Substitutions in a minibinder against a Mycoplasma DUF386 family protein

The target is a DUF386 family protein from Mycoplasma, or possibly one domain of it. The site spans a helix and the neighbouring loops and strands, and the binder has 63 residues. All structures and outcomes here are computed, and none has been measured.

Target sequence: MIYDKIINASNYQFSDDANGQKINRALSLIQLIDINKISAGMTEIMDGIFLVKKDFESNYEEKFGEIHQRTVDIHLYGGDCNEIIYFDNDTKVTKENTLDSFLDKDVAFVKVDEYQNSVILKDGYFALFLPKEFHAPKIADSNLSKINKIIVKIKLD

Starting binder: NRLSADELAAFKVRLRAMMPRFFELKDSGELTQEFTEQFKDALNEYLDEKFGSGDPEEPWADY

Co-folded model of the target and the binder:
């Protein structure tokens, strides 16, 4: 995972193969996006690179998150409030911990007993999660029921 | 005020044509500030248009 200021996104260089170049290009594009202009829904900005803007709800009573097998996520500040993103590299998808799985969407929702690590996603920052990395995004202000959220999803070959 | 389906498709094609050129110039070290601003404006104009306005039931985008 990477957590940094958007202005530093070009300091990260992935491999020269097709997948690494796709990630490098997405990191360049997030430096040019005006979050106030993004339309609701999903928009393909380049082949295999999707921008998602959506209202998000958090369930604070259950500890769960998501894992992708072939998708890189770049989480961006959506303009409403800060977000807490829990993450680790130890949690794996198992039959016992899977709440839901959508193979055609490349996502498994998995339960955990405890969160291990966190970052605060705030204005001017991004958080990048590689395939197989557990991440659990949550609304930072527990008095809010929803925030508007932005994610760049990068579909690897 | 909304673009026709043909106009929206042409708009998306225009941005997709500019995208390879932007990265080509960036990679060769020939990217100018002027081209970057033109590309940034085209990108954000495209993002401001509602291409295939979102399906609120898309589950893979929810978490």
């Amino acid at each position: 995972m990477i957590y940094d200021k958007i202005i530093n996104a070009s300091n990260y260089q992935f491999s020269d193969d097709a997948n690494g170049q796709k990630i490098n290009r997405a990191l360049s594009l997030i430096q040019l996006i005006d979050i106030n202009k993004i339309s609701a829904g999903m928009t393909e900005i380049m082949d295999g690179i999707f921008l998602v803007k959506k209202d998000f709800e958090s369930n604070y009573e259950e500890k769960f998150g998501e894992i992708h097998q072939r998708t890189v996520d770049i989480h961006l500040y959506g303009g409403d409030c800060n977000e807490i993103i829990y993450f680790d590299n130890d949690t794996k998808v198992t039959k016992e911990n899977t709440l839901d799985s959508f193979l055609d969407k490349d996502v498994a929702f998995v339960k955990v007993d405890e969160y291990q690590n966190s970052v605060i996603l705030k204005d001017g920052y991004f958080a990048l999660f590689l395939p197989k990395e557990f991440h659990a995004p949550k609304i930072a202000d527990s008095n809010l029921s929803k925030i508007n959220k932005i994610i760049v999803k990068i579909k690897l070959d | 005020n909304r673009l026709s389906a043909d106009e929206l498709a042409a708009f998306k094609v225009r941005l997709r044509a500019m995208m390879p050129r932007f990265f080509e110039l960036k990679d060769s070290g020939e990217l100018t500030q002027e081209f970057t601003e033109q590309f940034k404006d085209a990108l954000n104009e495209y993002l401001d248009e509602k291409f295939g306005s979102g399906d609120p039931e898309e589950p893979w985008a929810d978490y």

1. The combination of Phe22Trp, Lys40Leu and Asn44Phe seems to hurt predicted binding greatly compared with the starting design, and is dropped. All three original residues rest on target Leu32, and Asn44 also hydrogen-bonds to the backbone of target Leu32 and Asp34, which a phenylalanine side chain cannot do. The mutant has no reliable pose, so the cause cannot be assigned.

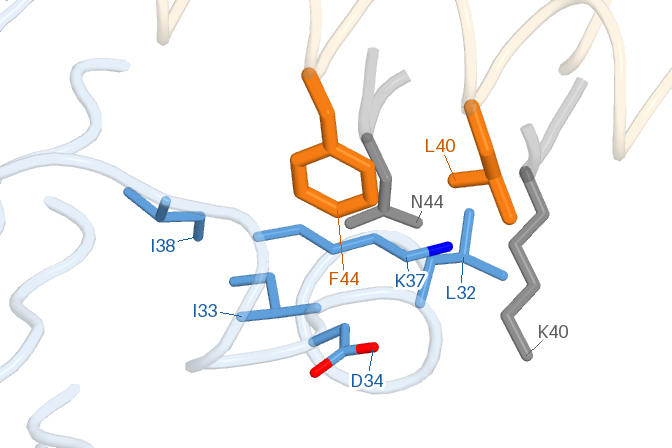
Asn44Phe and Lys40Leu near target Leu32, Ile33 and Asp34, with old side chains in gray, new ones in orange and target residues in blue. In every panel, a dashed line is a polar contact in that particular model; the discussion ignores those that don't recur across predictions.

2. After Lys50Val and Phe51Met, predicted binding improves, and both are kept. Phe51 only grazes target Met42, whereas Met51 lies against target Ile38, Ser39, Gly41, Met42, Thr43 and Lys53. A flexible chain may fit this surface better than a rigid ring. Position 50 trades a faint contact with target Ser39 for one with Thr43.

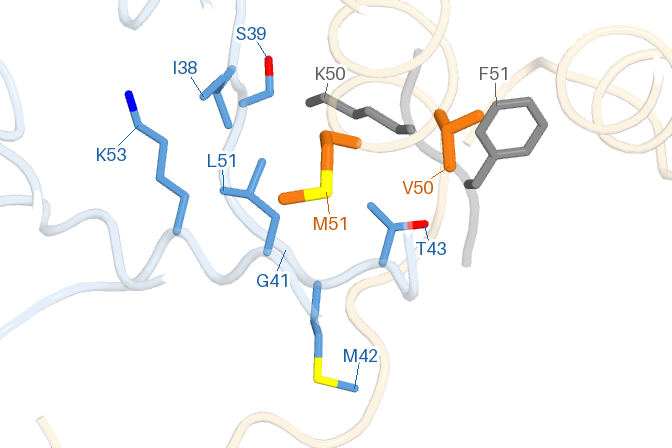
Phe51Met and Lys50Val near target Ile38, Met42 and Thr43, with the old binder laid onto the new pose.

3. If Arg16Phe, Met19Gly and Phe39Tyr are tested together, they are predicted to come out ahead of the best design so far, so all are carried forward. Arg16 has no steady contact by this stage, while Phe16 covers target Glu44, Ile45 and Met46, plausibly a useful hydrophobic gain. Gly19 gives up most of the methionine's contact with target Leu29 and Met46. Tyr39 stays on target Leu29 and Leu32.

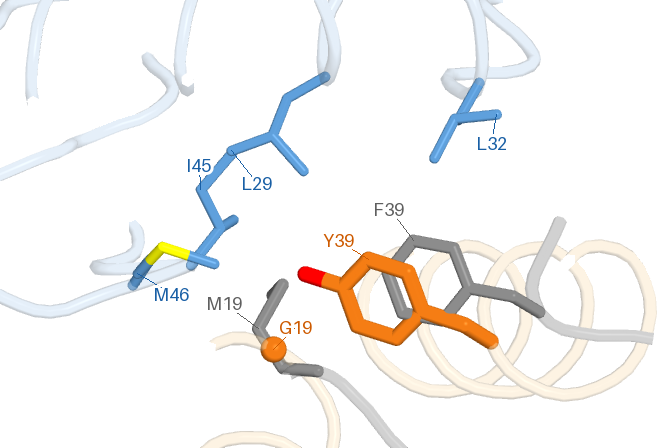
Phe39Tyr and Met19Gly near target Leu29, Leu32, Ile45 and Met46.

4. With Lys12His and Asn44Ile, binding is expected to decrease, and neither is kept. Position 12 only brushes target Glu44 with either residue. Ile44 still touches target Asp34 and Lys37 but loses Ile33 and the hydrogen bonds to the backbone of Leu32 and Asp34. Losing the amide that pairs with this backbone is the likelier cost.

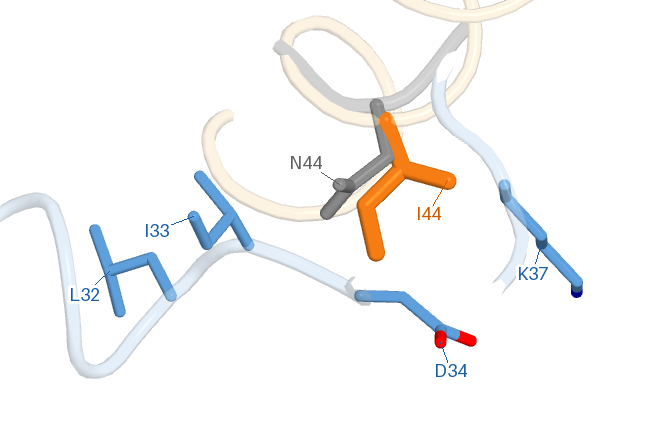
Asn44Ile near target Leu32, Ile33, Asp34 and Lys37.

5. Carrying Lys40Arg, Glu57Asp and Trp60Phe, the modelled complex appears more stable, and this mutant becomes the best design so far. Arg40 stays on target Leu32, position 57 still has no steady partner, and position 60 leaves target Phe102 and Lys105 to skim Phe64 and Phe109. These contacts do not explain the gain. The pose also shifts, bringing binder Leu47 against target Lys37 and pairing the backbones of binder Ser53 and target Met42.

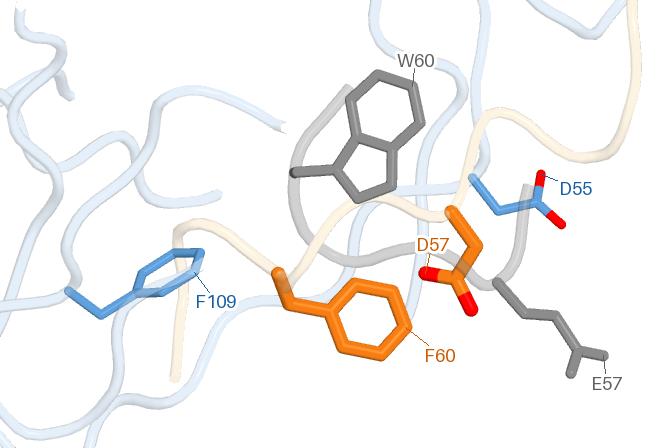
Trp60Phe and Glu57Asp with target Asp55 and Phe109, the old binder laid onto the new pose.

6. The Glu58Gly, Ala61Val and Tyr63Arg mutant is predicted to bind about as well as the best design so far, and is not adopted. Position 58 stays marginal, and Val61 settles onto target Phe109. Arg63 leaves target Phe64 to touch Leu99 and form salt bridges with Glu62 and Asp100. New contacts at the binder's tail bring no net benefit here.

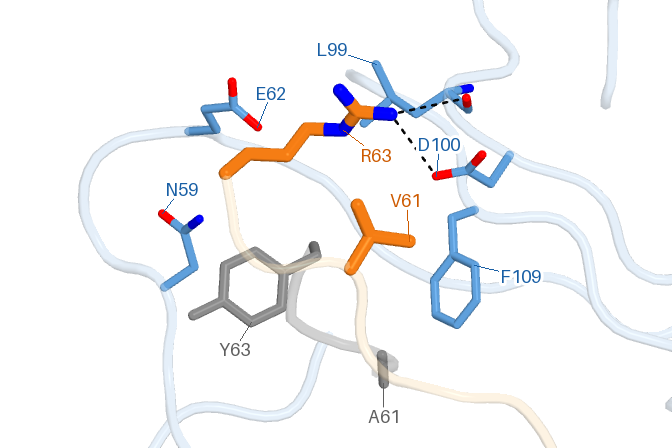
Tyr63Arg and Ala61Val near target Glu62, Leu99, Asp100 and Phe109, with the old binder laid onto the new pose.

7. Together, Phe16Arg, Val50Leu and Gly52Leu seem to hurt predicted binding, and are discarded. Arg16 forms salt bridges with target Glu44 and Asp47 but loses Ile45. Leu50 keeps target Thr43 without the backbone hydrogen bond to Ser39, and Leu52 loses the glycine's light contacts as the pose shifts. Exposed salt bridges compete with water and may not repay the lost ring.

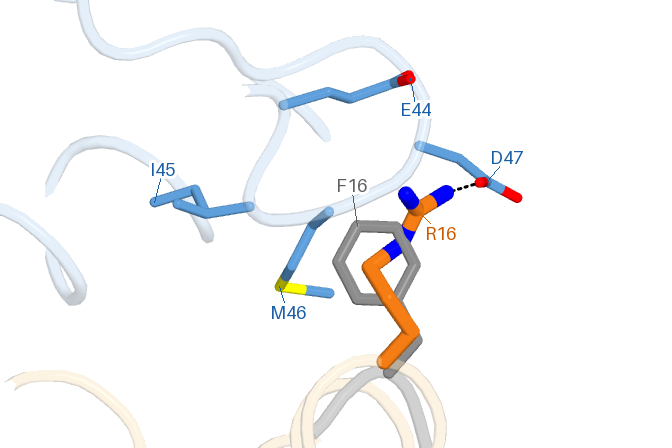
Phe16Arg near target Glu44, Ile45, Met46 and Asp47.

8. After Ser4Thr, Leu47Ile and Tyr63Gln, predicted binding remains comparable, and the best design so far stands. Position 4 has no steady contact either way. In a shifted pose, Ile47 keeps target Ile33 and Leu51 and exchanges Lys37 for Ile38 and Ile45, so this hydrophobic patch apparently accepts either isomer. Gln63 keeps target Phe64 and adds Phe56 and a backbone hydrogen bond to Glu66.

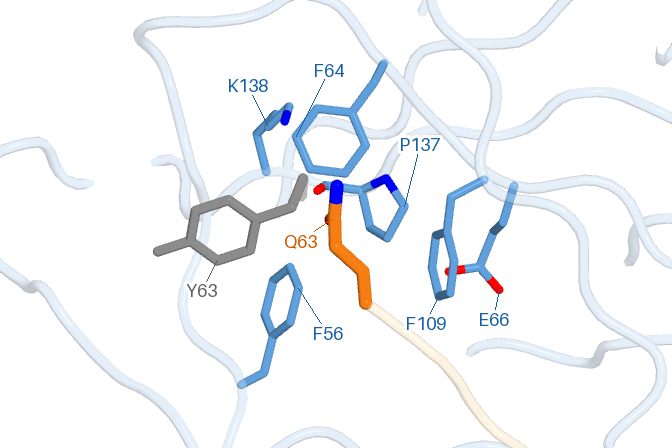
Tyr63Gln near target Phe56, Phe64 and Glu66, with the old binder laid onto the new pose.

9. If Lys12Tyr, Val50Lys and Ser53Ile are tested, they are predicted to fall far behind the best design so far, and none is retained. Tyr12 still only grazes target Glu44. The pose moves, Lys50 keeps target Thr43 but loses the backbone bond to Ser39, and Ile53 no longer pairs with target Met42. Mutant 8 loses both bonds without penalty, so they cannot be the whole explanation.

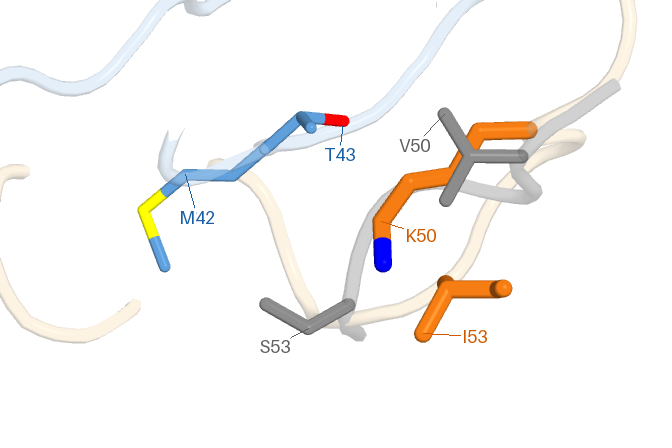
Val50Lys and Ser53Ile near target Met42 and Thr43.

10. With Tyr39Gln, Arg40Trp and Pro59Glu, binding is expected to decrease sharply, and the mutant is set aside. No dependable pose emerges. Tyr39 and Arg40 originally cover target Leu32, with Tyr39 also on Leu29, and Pro59 sits against target Phe102, Val107 and Phe109. Polar replacements at 39 and 59 probably suit these nonpolar surfaces poorly, although the three effects cannot be separated.

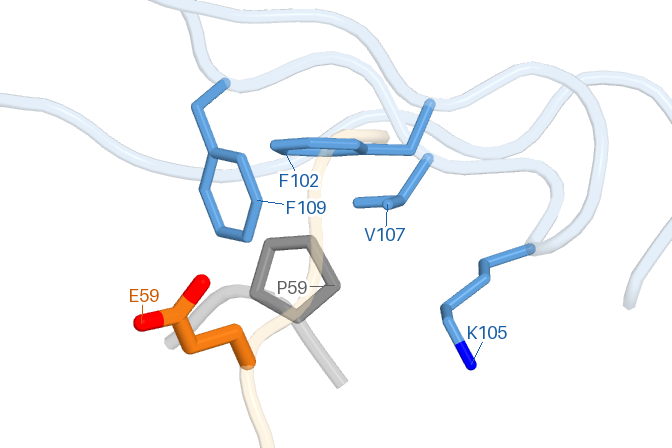
Pro59Glu near target Phe102, Val107 and Phe109, with the mutant laid onto the earlier design's pose.

11. Carrying Phe16Arg, Arg40Lys and Gly52Arg, the modelled complex appears less stable, and the substitutions are not kept. Arg16 retains all the phenylalanine's partners and adds salt bridges with target Glu44 and Asp47, yet the mutant still loses ground. In the shifted pose, Lys40 only skims target Leu32, Arg52 only skims target Ser39, and binder Leu47 and Asp48 come off target Lys37.

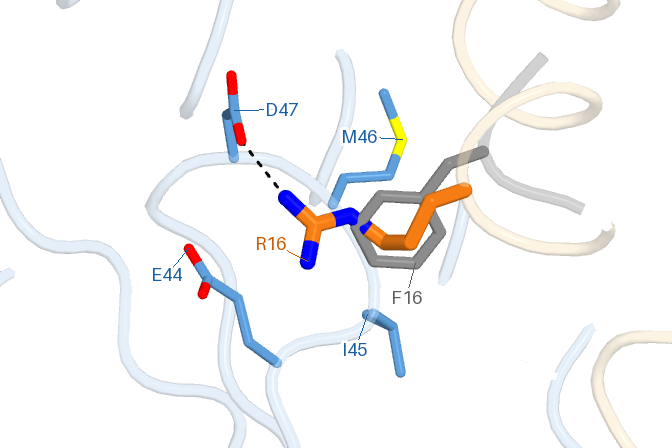
Phe16Arg beside target Glu44, Ile45, Met46 and Asp47.

12. The Phe16Leu, Tyr39Ala and Glu58Lys mutant is predicted to bind far worse, and is dropped. Leu16 loses steady contact with target Glu44, Ile45 and Met46, and Ala39 loses target Leu29 and Leu32. Position 58 remains peripheral. The pose shifts, plausibly because both binder helices lose an aromatic anchor at once.

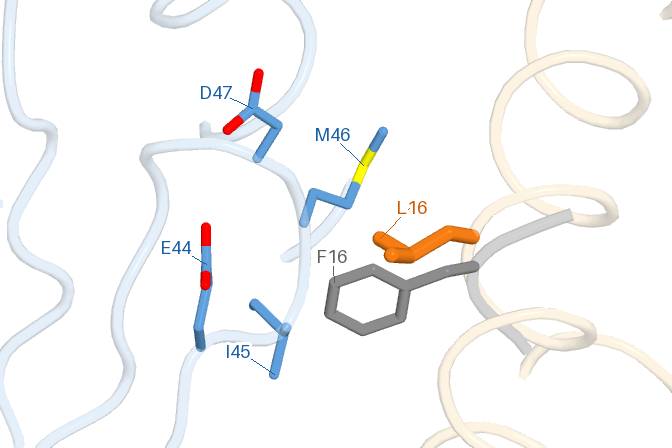
Phe16Leu near target Glu44, Ile45, Met46 and Asp47.

13. The pair Phe16Val and Asp62Glu seems to hurt predicted binding severely, and is not adopted. Val16 has no steady contact, Glu62 loses the aspartate's contact with target Glu57, and the pose moves. Together with mutant 12, this suggests that hydrophobicity alone is insufficient at position 16, where the side chain must also reach the target strand.

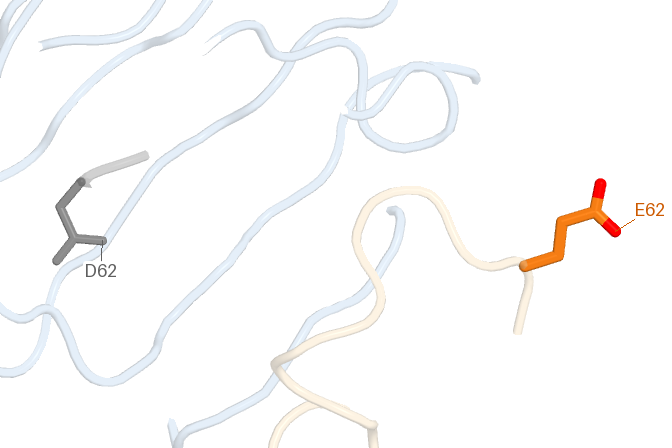
Asp62Glu, with the old binder laid onto the new pose and no target residue close enough to be drawn.

14. After Gly52Lys and Glu58Arg, predicted binding remains comparable, and the best design so far is unchanged. Lys52 loses the glycine's faint contacts from target Ser39 to Thr43, while Arg58 brushes target Gly41 and Met42 instead of Lys54. The pose shifts and binder Val50 and Ser53 lose their backbone bonds, perhaps offset by binder Met51 meeting target Lys37 and Ser39.

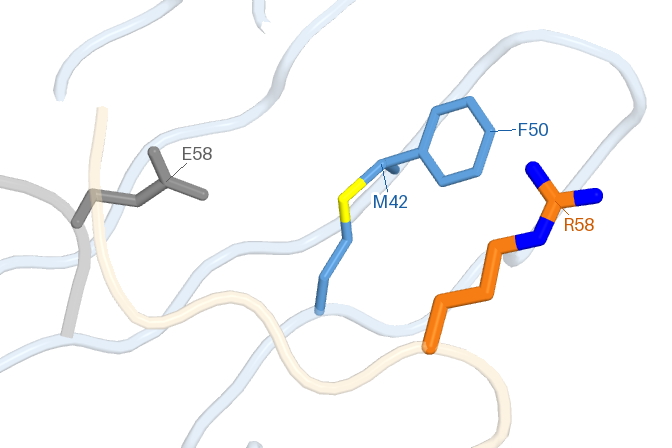
Glu58Arg with target Met42 and Phe50, the old binder laid onto the new pose.

15. If Arg40Val, Asn44Asp and Leu47Asp are tested, they are predicted to finish far behind the best design so far, and are discarded. Val40 still touches target Leu32. Asp44, whose side chain cannot donate hydrogen bonds, loses those to the backbone of target Leu32 and Asp34. Asp47 leaves target Ile33, Lys37 and Leu51 to hydrogen-bond with Ser39 and Thr43 in a shifted pose. These polar contacts probably cannot replace the lost packing.

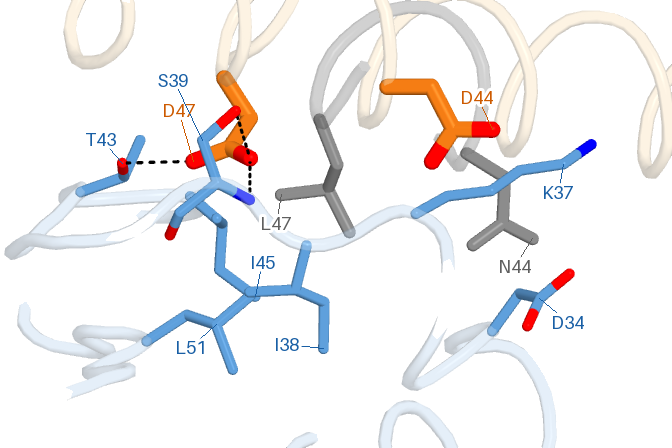
Leu47Asp and Asn44Asp near target Asp34, Lys37, Ser39, Thr43 and Leu51.

16. With Phe23Tyr and Tyr63Phe, binding is expected to decrease greatly, and neither is kept. Phe23 nestles among target Arg25, Ser28, Leu29 and Met46. Tyr23 keeps only Arg25 and hydrogen-bonds to target Gln13 and Asn24 as the pose moves. Phe63 leaves target Phe64 and merely brushes Lys105. Since position 63 tolerates larger changes in mutants 6 and 8, the added hydroxyl at 23 is the likelier cause.

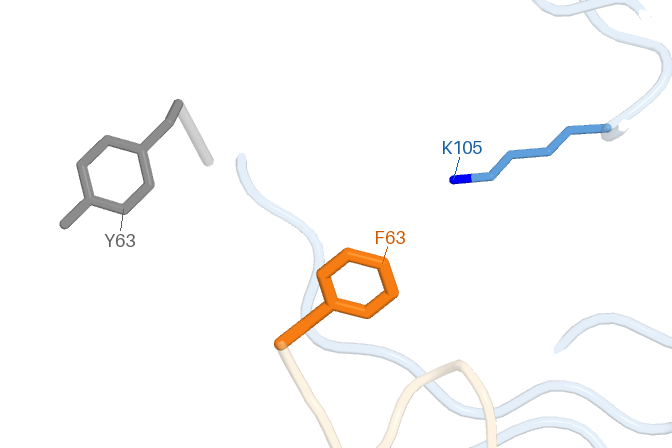
Tyr63Phe near target Lys105, with the old binder laid onto the new pose.

17. Carrying Phe16Arg and Ala61Glu, the modelled complex appears less stable, and the pair is not retained. Arg16 again forms salt bridges with target Glu44 and Asp47 and touches Met46, but loses Ile45. Glu61 loses a faint contact with target Phe109. Every mutant restoring Arg16 falls behind, which points to a preference for the ring, although none isolates that substitution.

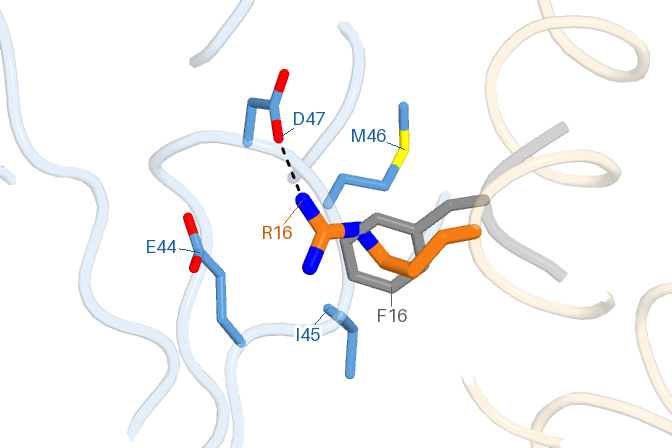
Phe16Arg next to target Glu44, Ile45, Met46 and Asp47.

The best design overall is mutant 5, which combines Arg16Phe, Met19Gly, Phe39Tyr, Lys40Arg, Lys50Val, Phe51Met, Glu57Asp and Trp60Phe. It is predicted to bind far better than the starting design, and its interface is modelled with confidence.

Final binder: NRLSADELAAFKVRLFAMGPRFFELKDSGELTQEFTEQYRDALNEYLDEVMGSGDPDEPFADY

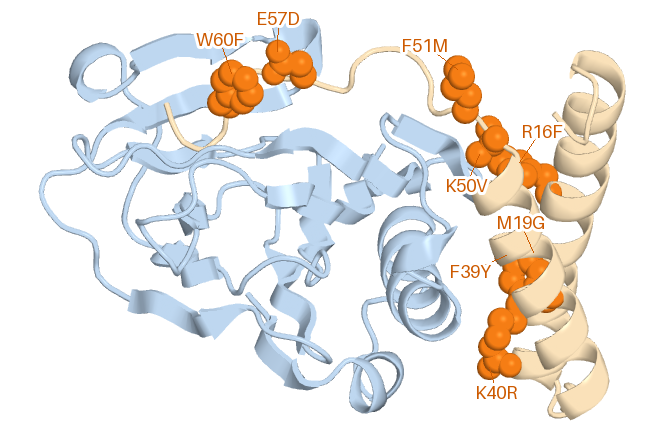
The final complex, with the target in pale blue, the binder in pale orange and side chains that differ from the start as orange spheres.

The predictions favor a binder that covers the target's hydrophobic helix face and adjoining strand with rings, although substitutions were always made in groups and individual roles are inferred. On the binder's first helix, they favor Phe16 over target Glu44 to Met46, Phe22 on target Leu32, and Phe23 against target Leu29 and Met46. On the second, they favor an aromatic residue at 39 over target Leu29 and Leu32, with Arg40 beside it. Asn44 supplies hydrogen bonds to the backbone of target Leu32 and Asp34, and leucine or isoleucine at 47 covers target Ile33 and Leu51.

In the binder's loop, the predictions favor the Val50 and Met51 pair, though Met51's contacts vary between models, along with Ser53 beside target Met42 and Pro59 on target Phe102, Val107 and Phe109. Positions 52, 58, 61 and 63 accept some changes without predicted gain. The models argue against arginine or smaller aliphatic residues at 16, a hydroxyl on the ring at 23, loss of the ring at 39 or the amide at 44, and charge at 47 or 59. Added salt bridges and hydrogen bonds do not appear to make up for lost hydrophobic packing at this site.